The binder covers a surface of the TonB C-terminal domain-containing protein from Chryseobacterium where the edge of a β-strand runs beside a helix. The strand offers backbone hydrogen bonds, the helix carries charged and polar groups, and both contribute hydrophobic side chains.

The target sequence: MKKLLAFILCLGSVLVFSQVKETESPPFESHSTDTHPSEEPKQAEYPRGINVFMREVSQKIDIKRIRGTGQVRANAKFSVNAQGEIEKISITGSNETMNKEVERVMKSMKTKWTPGEYKGSPVETWYTLPFIVNFDN

The starting design, an 84-residue minibinder: GEIEEVELELPEDGEVVTVYKEVDEDGNDIFIAPPPPAPESEEEAARNERRFERMARRLARRYPPFILAFLYLPNLPPEALLAQ

Modelled complex:
Amino acid sequence: MKKLLAFILCLGSVLVFSQVKETESPPFESHSTDTHPSEEPKQAEYPRGINVFMREVSQKIDIKRIRGTGQVRANAKFSVNAQGEIEKISITGSNETMNKEVERVMKSMKTKWTPGEYKGSPVETWYTLPFIVNFDN
Amino acid sequence: GEIEEVELELPEDGEVVTVYKEVDEDGNDIFIAPPPPAPESEEEAARNERRFERMARRLARRYPPFILAFLYLPNLPPEALLAQ
């Protein structure tokens, strides 16, 4: 199931990757070579780091609003626009109350990000944030 | 609350991973898996997916209830970046 979902996303991205498949060039360790703007794409950055964002969202999720058994999963897809604002929130998952709770929390997040960049210009970037809630058995 | 590092020995292969644990206001455990490096292949992305699923299974043995969150970087490069 998850492998099929990742496969579908990769197929959608493959058309784009065909043009940039040479991203395996060695950009792992950036060198401060010049004063030119970086040509490598940059992800958006949350104040104090992406782990802080993940913690803040997870802290706001109220398990009491979610009905289920075992483990339930929801994927929160969202964009960070060129102004650093979260938008275009879409939650997917099989548990309706889980999806609603994740959506409620994601929409409550107001702190601005530093937007992603491409060739020195701010750009919209997209992220997927999966959550798994495990209920008391 | 305080952030604690927790080492997990994953089922099936014994891989040891570290997650960050904290507690919400209601006393539920929250686990944050550090994002892996952006995958360079679909196979690597699938391995990241399976590893996160094994984390959830391992945690379920000790920590009900909990919330586990990860960030998947298979969105890189974002389509918006490539369209610009």

In the starting model, binder residues F66, L68, F70 and Y72 pair through their backbones with target N134, I132, P130 and T128. The intervening binder residues, I67, A69 and L71, meet hydrophobic side chains, while binder E22, I30 and I32 lie along the target helix. None of these binders has been made or assayed; structures and outcomes alike are computed. Each step edits the best design so far, called the parent.

## Step 1: P65R+Y72L

P65R+Y72L brings a predicted gain in binding. Binder L72, just past the pairing strand, keeps the tyrosine's backbone hydrogen bond to target T128 and rests against T128 as well as P130. Binder R65, at the strand's beginning, only grazes the target, as the proline does, but its neighbour P64 gains hydrogen bonds to target N134 and D136. Removing a proline may free the backbone to pair further, although neither edit is tested alone. Both are carried forward.

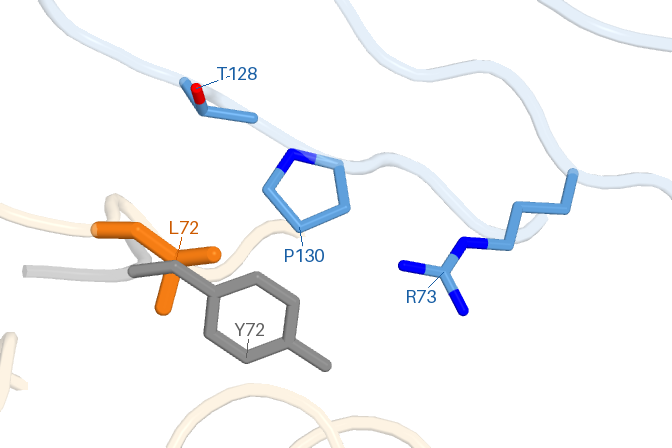
Y72L beside target R73, T128 and P130, with the old side chain in gray, the new one in orange and target residues in blue. Each close-up shows one of several predicted models, with close polar atoms joined by dashes; some don't hold up in repeat predictions, and the text doesn't count them.

## Step 2: A33V+L71H

With A33V+L71H, the design is predicted to bind far worse, and the parent stays. Binder L71, at the end of the pairing strand, sits among target I50, M54, F78, Y127 and L129. Histidine loses the aromatic partners F78 and Y127, and its polar ring probably suits this oily site poorly. On another binder strand, V33 gives up the alanine's faint contact with target N51 and M54, and may share the cost.

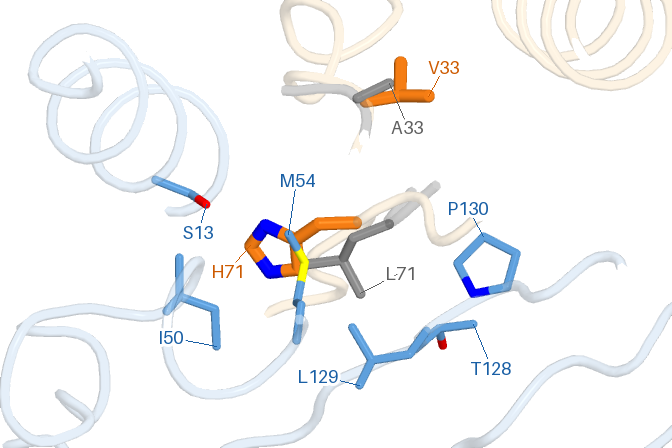
L71H and A33V, shown with target I50, M54, T128, L129 and P130.

## Step 3: A38V+F66V

A large predicted loss follows A38V+F66V, so neither edit is kept. Binder F66 both hydrogen-bonds to the backbone of target N134 and leans against that residue; V66 has no lasting contact. In a binder loop, V38 meets target Q43 more closely than alanine does. The binder shifts, and its helix residue F52 leaves target R73 and F131. Valine generally favors strands, so strand preference alone seems insufficient at position 66.

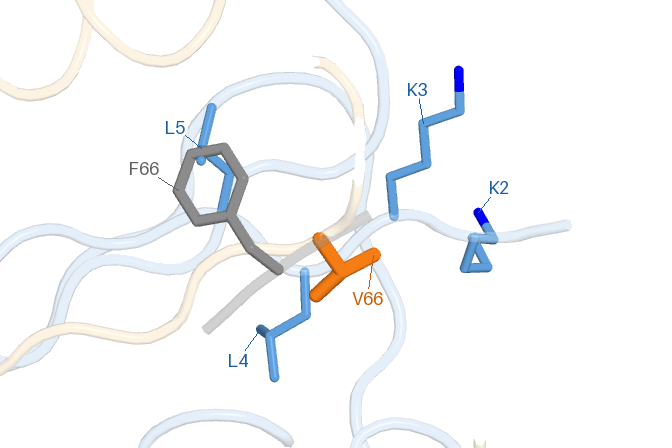
F66V in superposed models, with target K2, K3, L4 and L5.

## Step 4: A38F+L71Y

A38F+L71Y is predicted to bind worse and is set aside. Binder Y71 retains target I50 and M54 but loses F78, Y127 and L129, while binder F38 finds no stable partner. Like histidine, tyrosine puts a flat ring with a polar group where leucine has a branched hydrocarbon. The two results suggest a site shaped for an aliphatic side chain, though each includes a second edit.

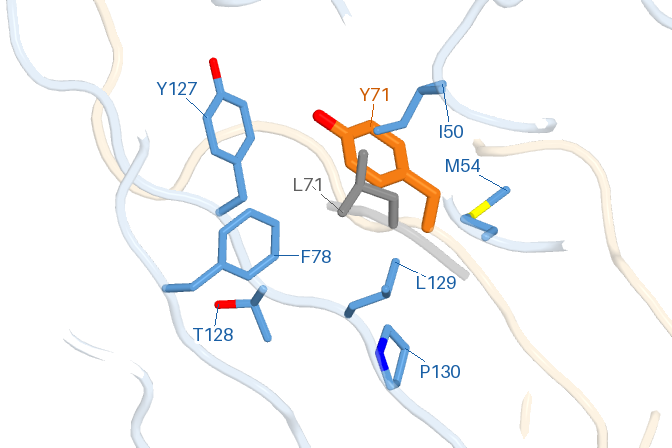
L71Y with target I50, M54, F78, Y127 and L129.

## Step 5: R65F+L76H

R65F+L76H leaves predicted binding about level, and the parent is retained. Binder F65 settles against target F135 and D136, where arginine only brushes that end of the chain. In the loop after the pairing strand, binder H76 keeps the leucine's contact with target P41 but loses Q43. The effects may cancel, or both may be small.

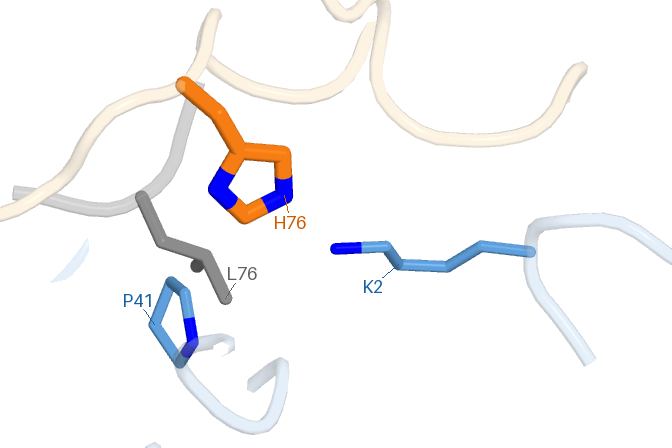
L76H with target K2 and P41.

## Step 6: L68R+L73M

The result of L68R+L73M is a large predicted loss, and the pair is dropped. No reliable placement of the binder emerges, so only the parent's contacts can be read. There, binder L68 pairs with target I132 in the middle of the strand, and binder loop residue L73 touches target Y127. Arginine could make the same backbone bonds, so any harm it does presumably comes from its long, charged side chain.

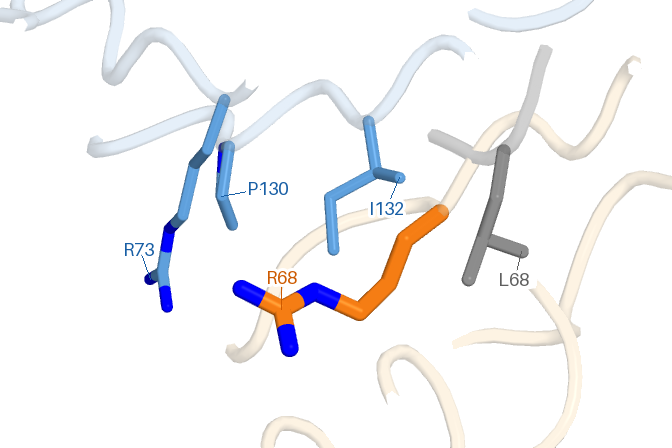
L68R overlaid on the parent complex, with target R73, P130 and I132.

## Step 7: I32K+E53Q

I32K+E53Q is predicted to bind much worse than the parent, which stands. Binder I32 projects from a strand onto target M54 and R55; lysine instead reaches the backbone of S58 and Q59. In the binder helix, neutral Q53 cannot keep the glutamate's salt bridge to target R73. The binder moves, and its E22 loses target R55 and Q59. Lost hydrophobic cover and lost charge pairing are both plausible causes.

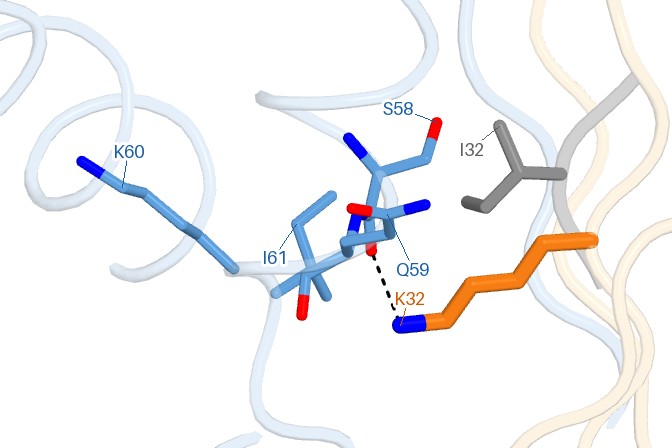
I32K with target S58, Q59, K60 and I61.

## Step 8: E49L+F66D

E49L+F66D produces a large predicted loss and is discarded. The variant's position on the target is uncertain. In the parent, helix residue E49 forms a salt bridge with target R73, which leucine cannot do. Aspartate replaces the binder ring lying against target N134 with a small charged group that is poorly suited to strands. Either edit could unsettle the complex.

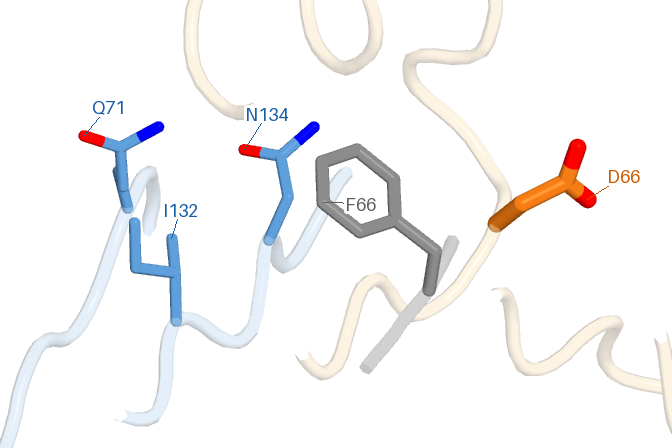
F66D with target Q71, I132 and N134.

## Step 9: E22V+A38L

For E22V+A38L the outcome is a predicted loss, leaving the parent in place. Binder strand residue E22 forms a salt bridge with target R55 and a hydrogen bond with Q59; short, nonpolar valine scarcely reaches either. Binder L38 makes no consistent contact, and binder L76 loses target Q43. The missing polar bonds are the simplest explanation, but every enlargement of binder A38 so far also accompanies a loss.

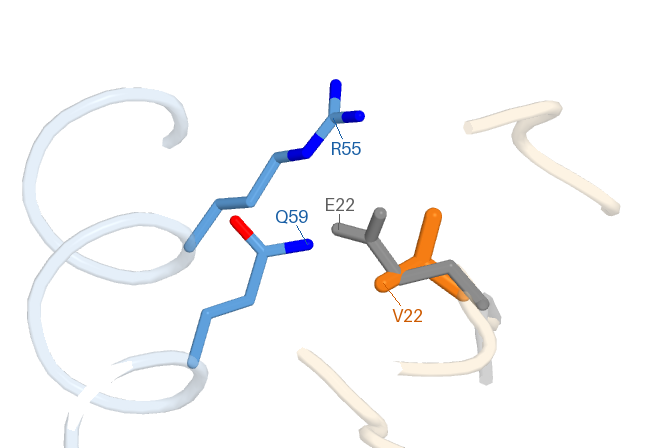
E22V with target R55 and Q59.

## Step 10: N28Q+L72R

The N28Q+L72R variant is predicted to bind far worse and is not kept. Binder R72 preserves the backbone bond to target T128 and the contacts with T128 and P130, so its own contacts do not explain the result. Binder strand residue Q28 loses the asparagine's contact with target I63, and binder E22 parts from target R55 and Q59. This points to a disturbance along the target helix, without showing which edit causes it.

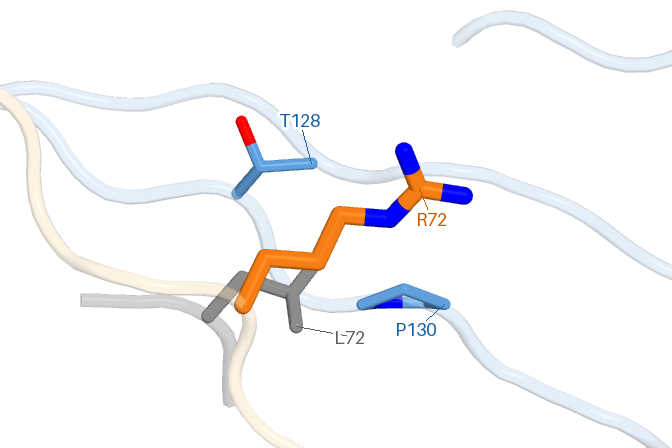
L72R with target T128 and P130.

## Step 11: I32S+P64V

I32S+P64V gives a large predicted loss, and the parent remains. The modelled complex is too uncertain for new contacts to be read. Serine is probably too small and polar to replace binder I32 against target M54 and R55. Binder P64, just before the pairing strand, bonds through its backbone to target N134 and D136, a geometry that valine may hold less well.

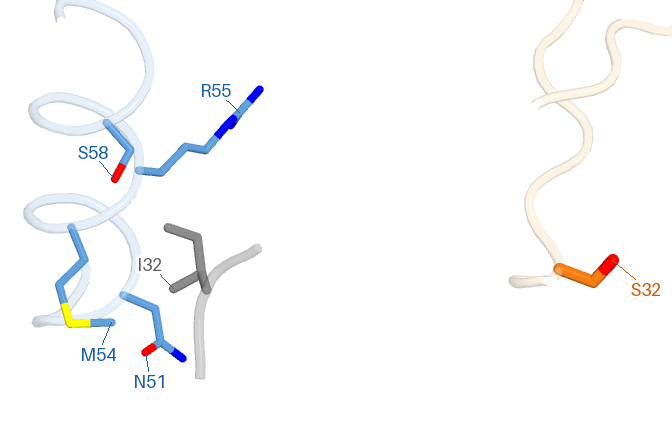
I32S overlaid on the parent complex, with target N51, M54, R55 and S58.

## Step 12: L68S+L81Y

With L68S+L81Y comes a large predicted loss; neither edit goes forward. The binder has no dependable placement. In the parent, L81 lies in the last helix without a persistent target contact, whereas L68 pairs with target I132. Both serine and arginine at binder position 68 accompany large losses, which suggests that a hydrophobic side chain here supports the strand or the binder's fold.

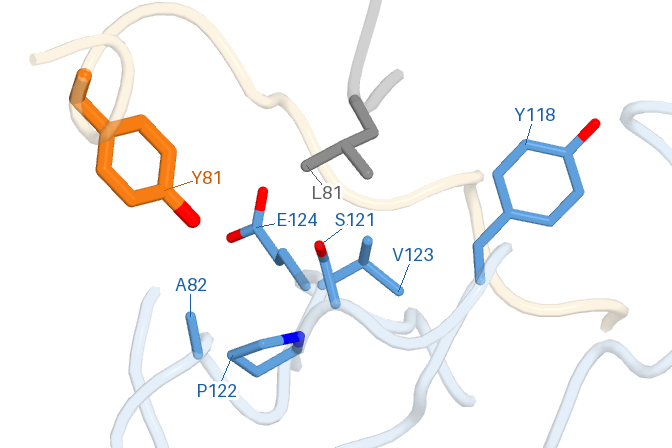
L81Y overlaid on the parent complex, with target Y118, S121, P122 and V123.

## Step 13: L72Y+L73P

L72Y+L73P is predicted to bind better and becomes the parent. Binder position 72 returns to tyrosine, with the same contacts to target T128 and P130 as leucine. Binder P73 gives up target Y127, but its neighbour P74 gains target T125. Binder F70 also meets target P130, and binder R65 meets target I63. Proline restricts the backbone and may help by setting the loop's course, though its effect is not separated from the tyrosine's.

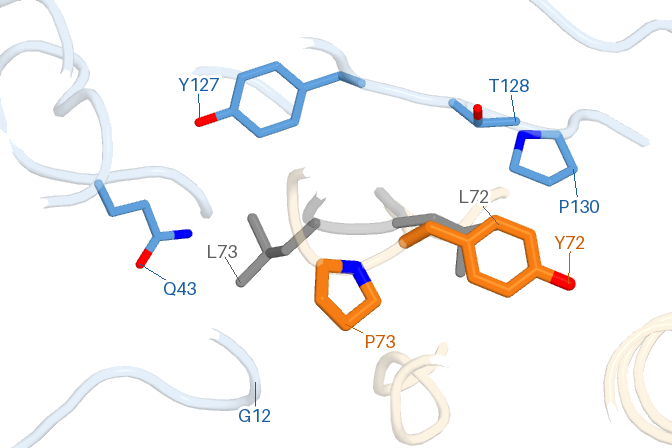
L72Y and L73P with target Q43, Y127, T128 and P130.

## Step 14: D24V+A56I

Against the new parent, D24V+A56I shows a large predicted loss and is rejected. Binder helix residue A56 lies against target I132 and bonds through its backbone to Q71. Isoleucine touches Q71 but keeps neither interaction. The binder shifts, and its E49 and F52 lose target R73, as though the added bulk displaces the helix. Binder strand residue V24 also loses the aspartate's light contact with target Q59 and I61, and may contribute.

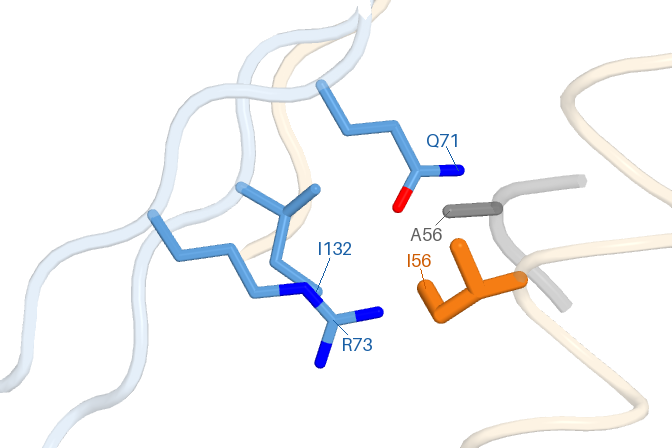
A56I with target Q71, R73 and I132.

## Step 15: R58E+F70Q

R58E+F70Q yields a predicted gain, and both edits are carried forward. Binder F70 rests on target P130, whereas Q70 makes a backbone hydrogen bond to it, restoring a pairing seen in the starting design. Strand alignment may matter more here than an aromatic contact. Binder helix position 58 has no regular target contact before or after, so the contacts cannot explain any effect of its charge reversal.

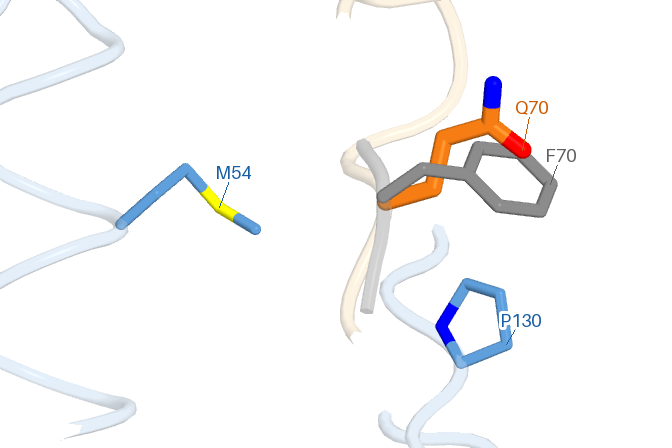
F70Q with target M54 and P130.

## Step 16: Y72A+P74E

Predicted binding is essentially unchanged by Y72A+P74E, so the parent stays. Binder A72 keeps its backbone bond to target T128 but loses P130. Binder loop residue P74 lies against target Q43, T125 and Y127; glutamate there forms a salt bridge with target K77 and hydrogen bonds with Q43, W126 and T128. These new bonds may be offset by the cost of shedding water and by lost packing, including that of binder F52 on target R73.

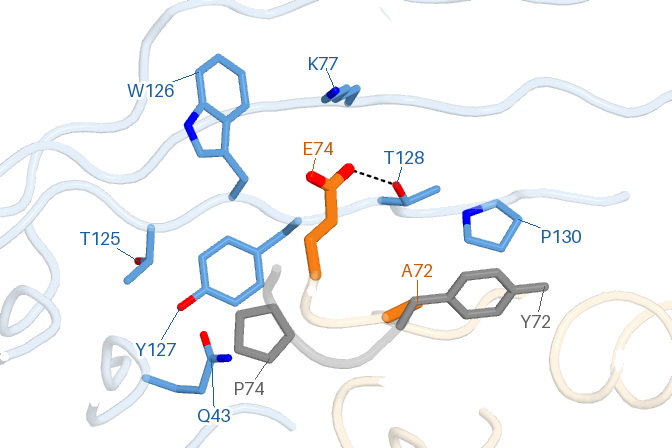
P74E and Y72A with target Q43, K77, W126, Y127, T128 and P130.

## Step 17: F66E+P78A

F66E+P78A is predicted to bind far worse and is not adopted. No trustworthy arrangement of the complex results. Binder P78, in the last helix, has no sustained target contact in the parent, so suspicion falls on removing the F66 ring from beside target N134. Valine, aspartate and glutamate at this position all accompany large losses, each with a different companion edit.

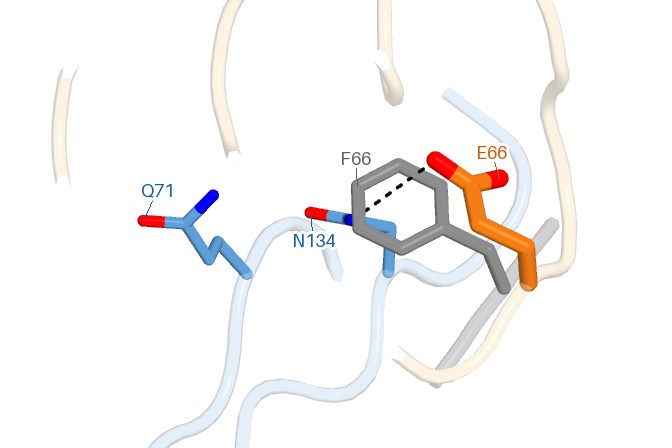
F66E with target Q71 and N134.

## What the target asks of a binder

The best design is the parent from step 15, which is predicted to bind far better than the start. It carries R58E+P65R+F70Q+L73P, with position 72 back at tyrosine.

Its sequence: GEIEEVELELPEDGEVVTVYKEVDEDGNDIFIAPPPPAPESEEEAARNERRFERMARELARRYPRFILAQLYPPNLPPEALLAQ

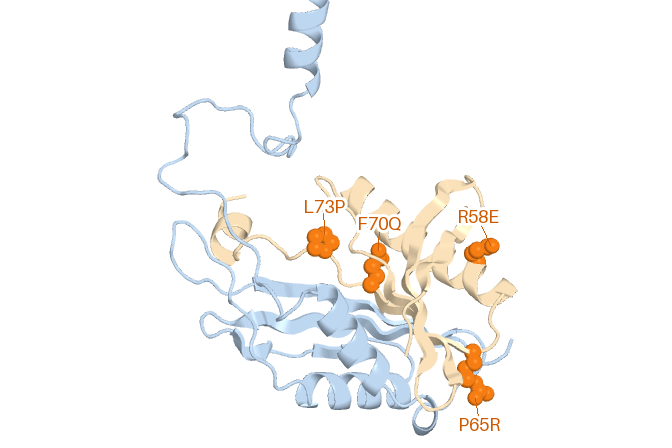
The whole final complex, with the target in pale blue, the binder in pale orange and side chains that differ from the start as orange spheres.

The predictions favor a binder whose backbone pairs with the target from W126 to D136, through binder positions 64, 66, 68, 70, 72 and 75. Because the edits come in pairs, the side-chain preferences are inferences. The most consistent are an aromatic ring at binder position 66, leucine at 68, leucine at 71 for the hydrophobic site around target M54 and L129, and isoleucine at binder position 32 against the target helix. With less evidence, the predictions favor a small residue at binder position 56, glutamate at 22 facing target R55, and glutamates at binder positions 49 and 53 facing target R73.

Binder positions 65, 70, 72 and 74 accept more variety, and proline suits 73. The predictions weigh against charged or small polar residues at binder positions 32, 66 and 68, polar rings at 71, added bulk at 56 and possibly 38, and removal of the acids that meet the target's arginines.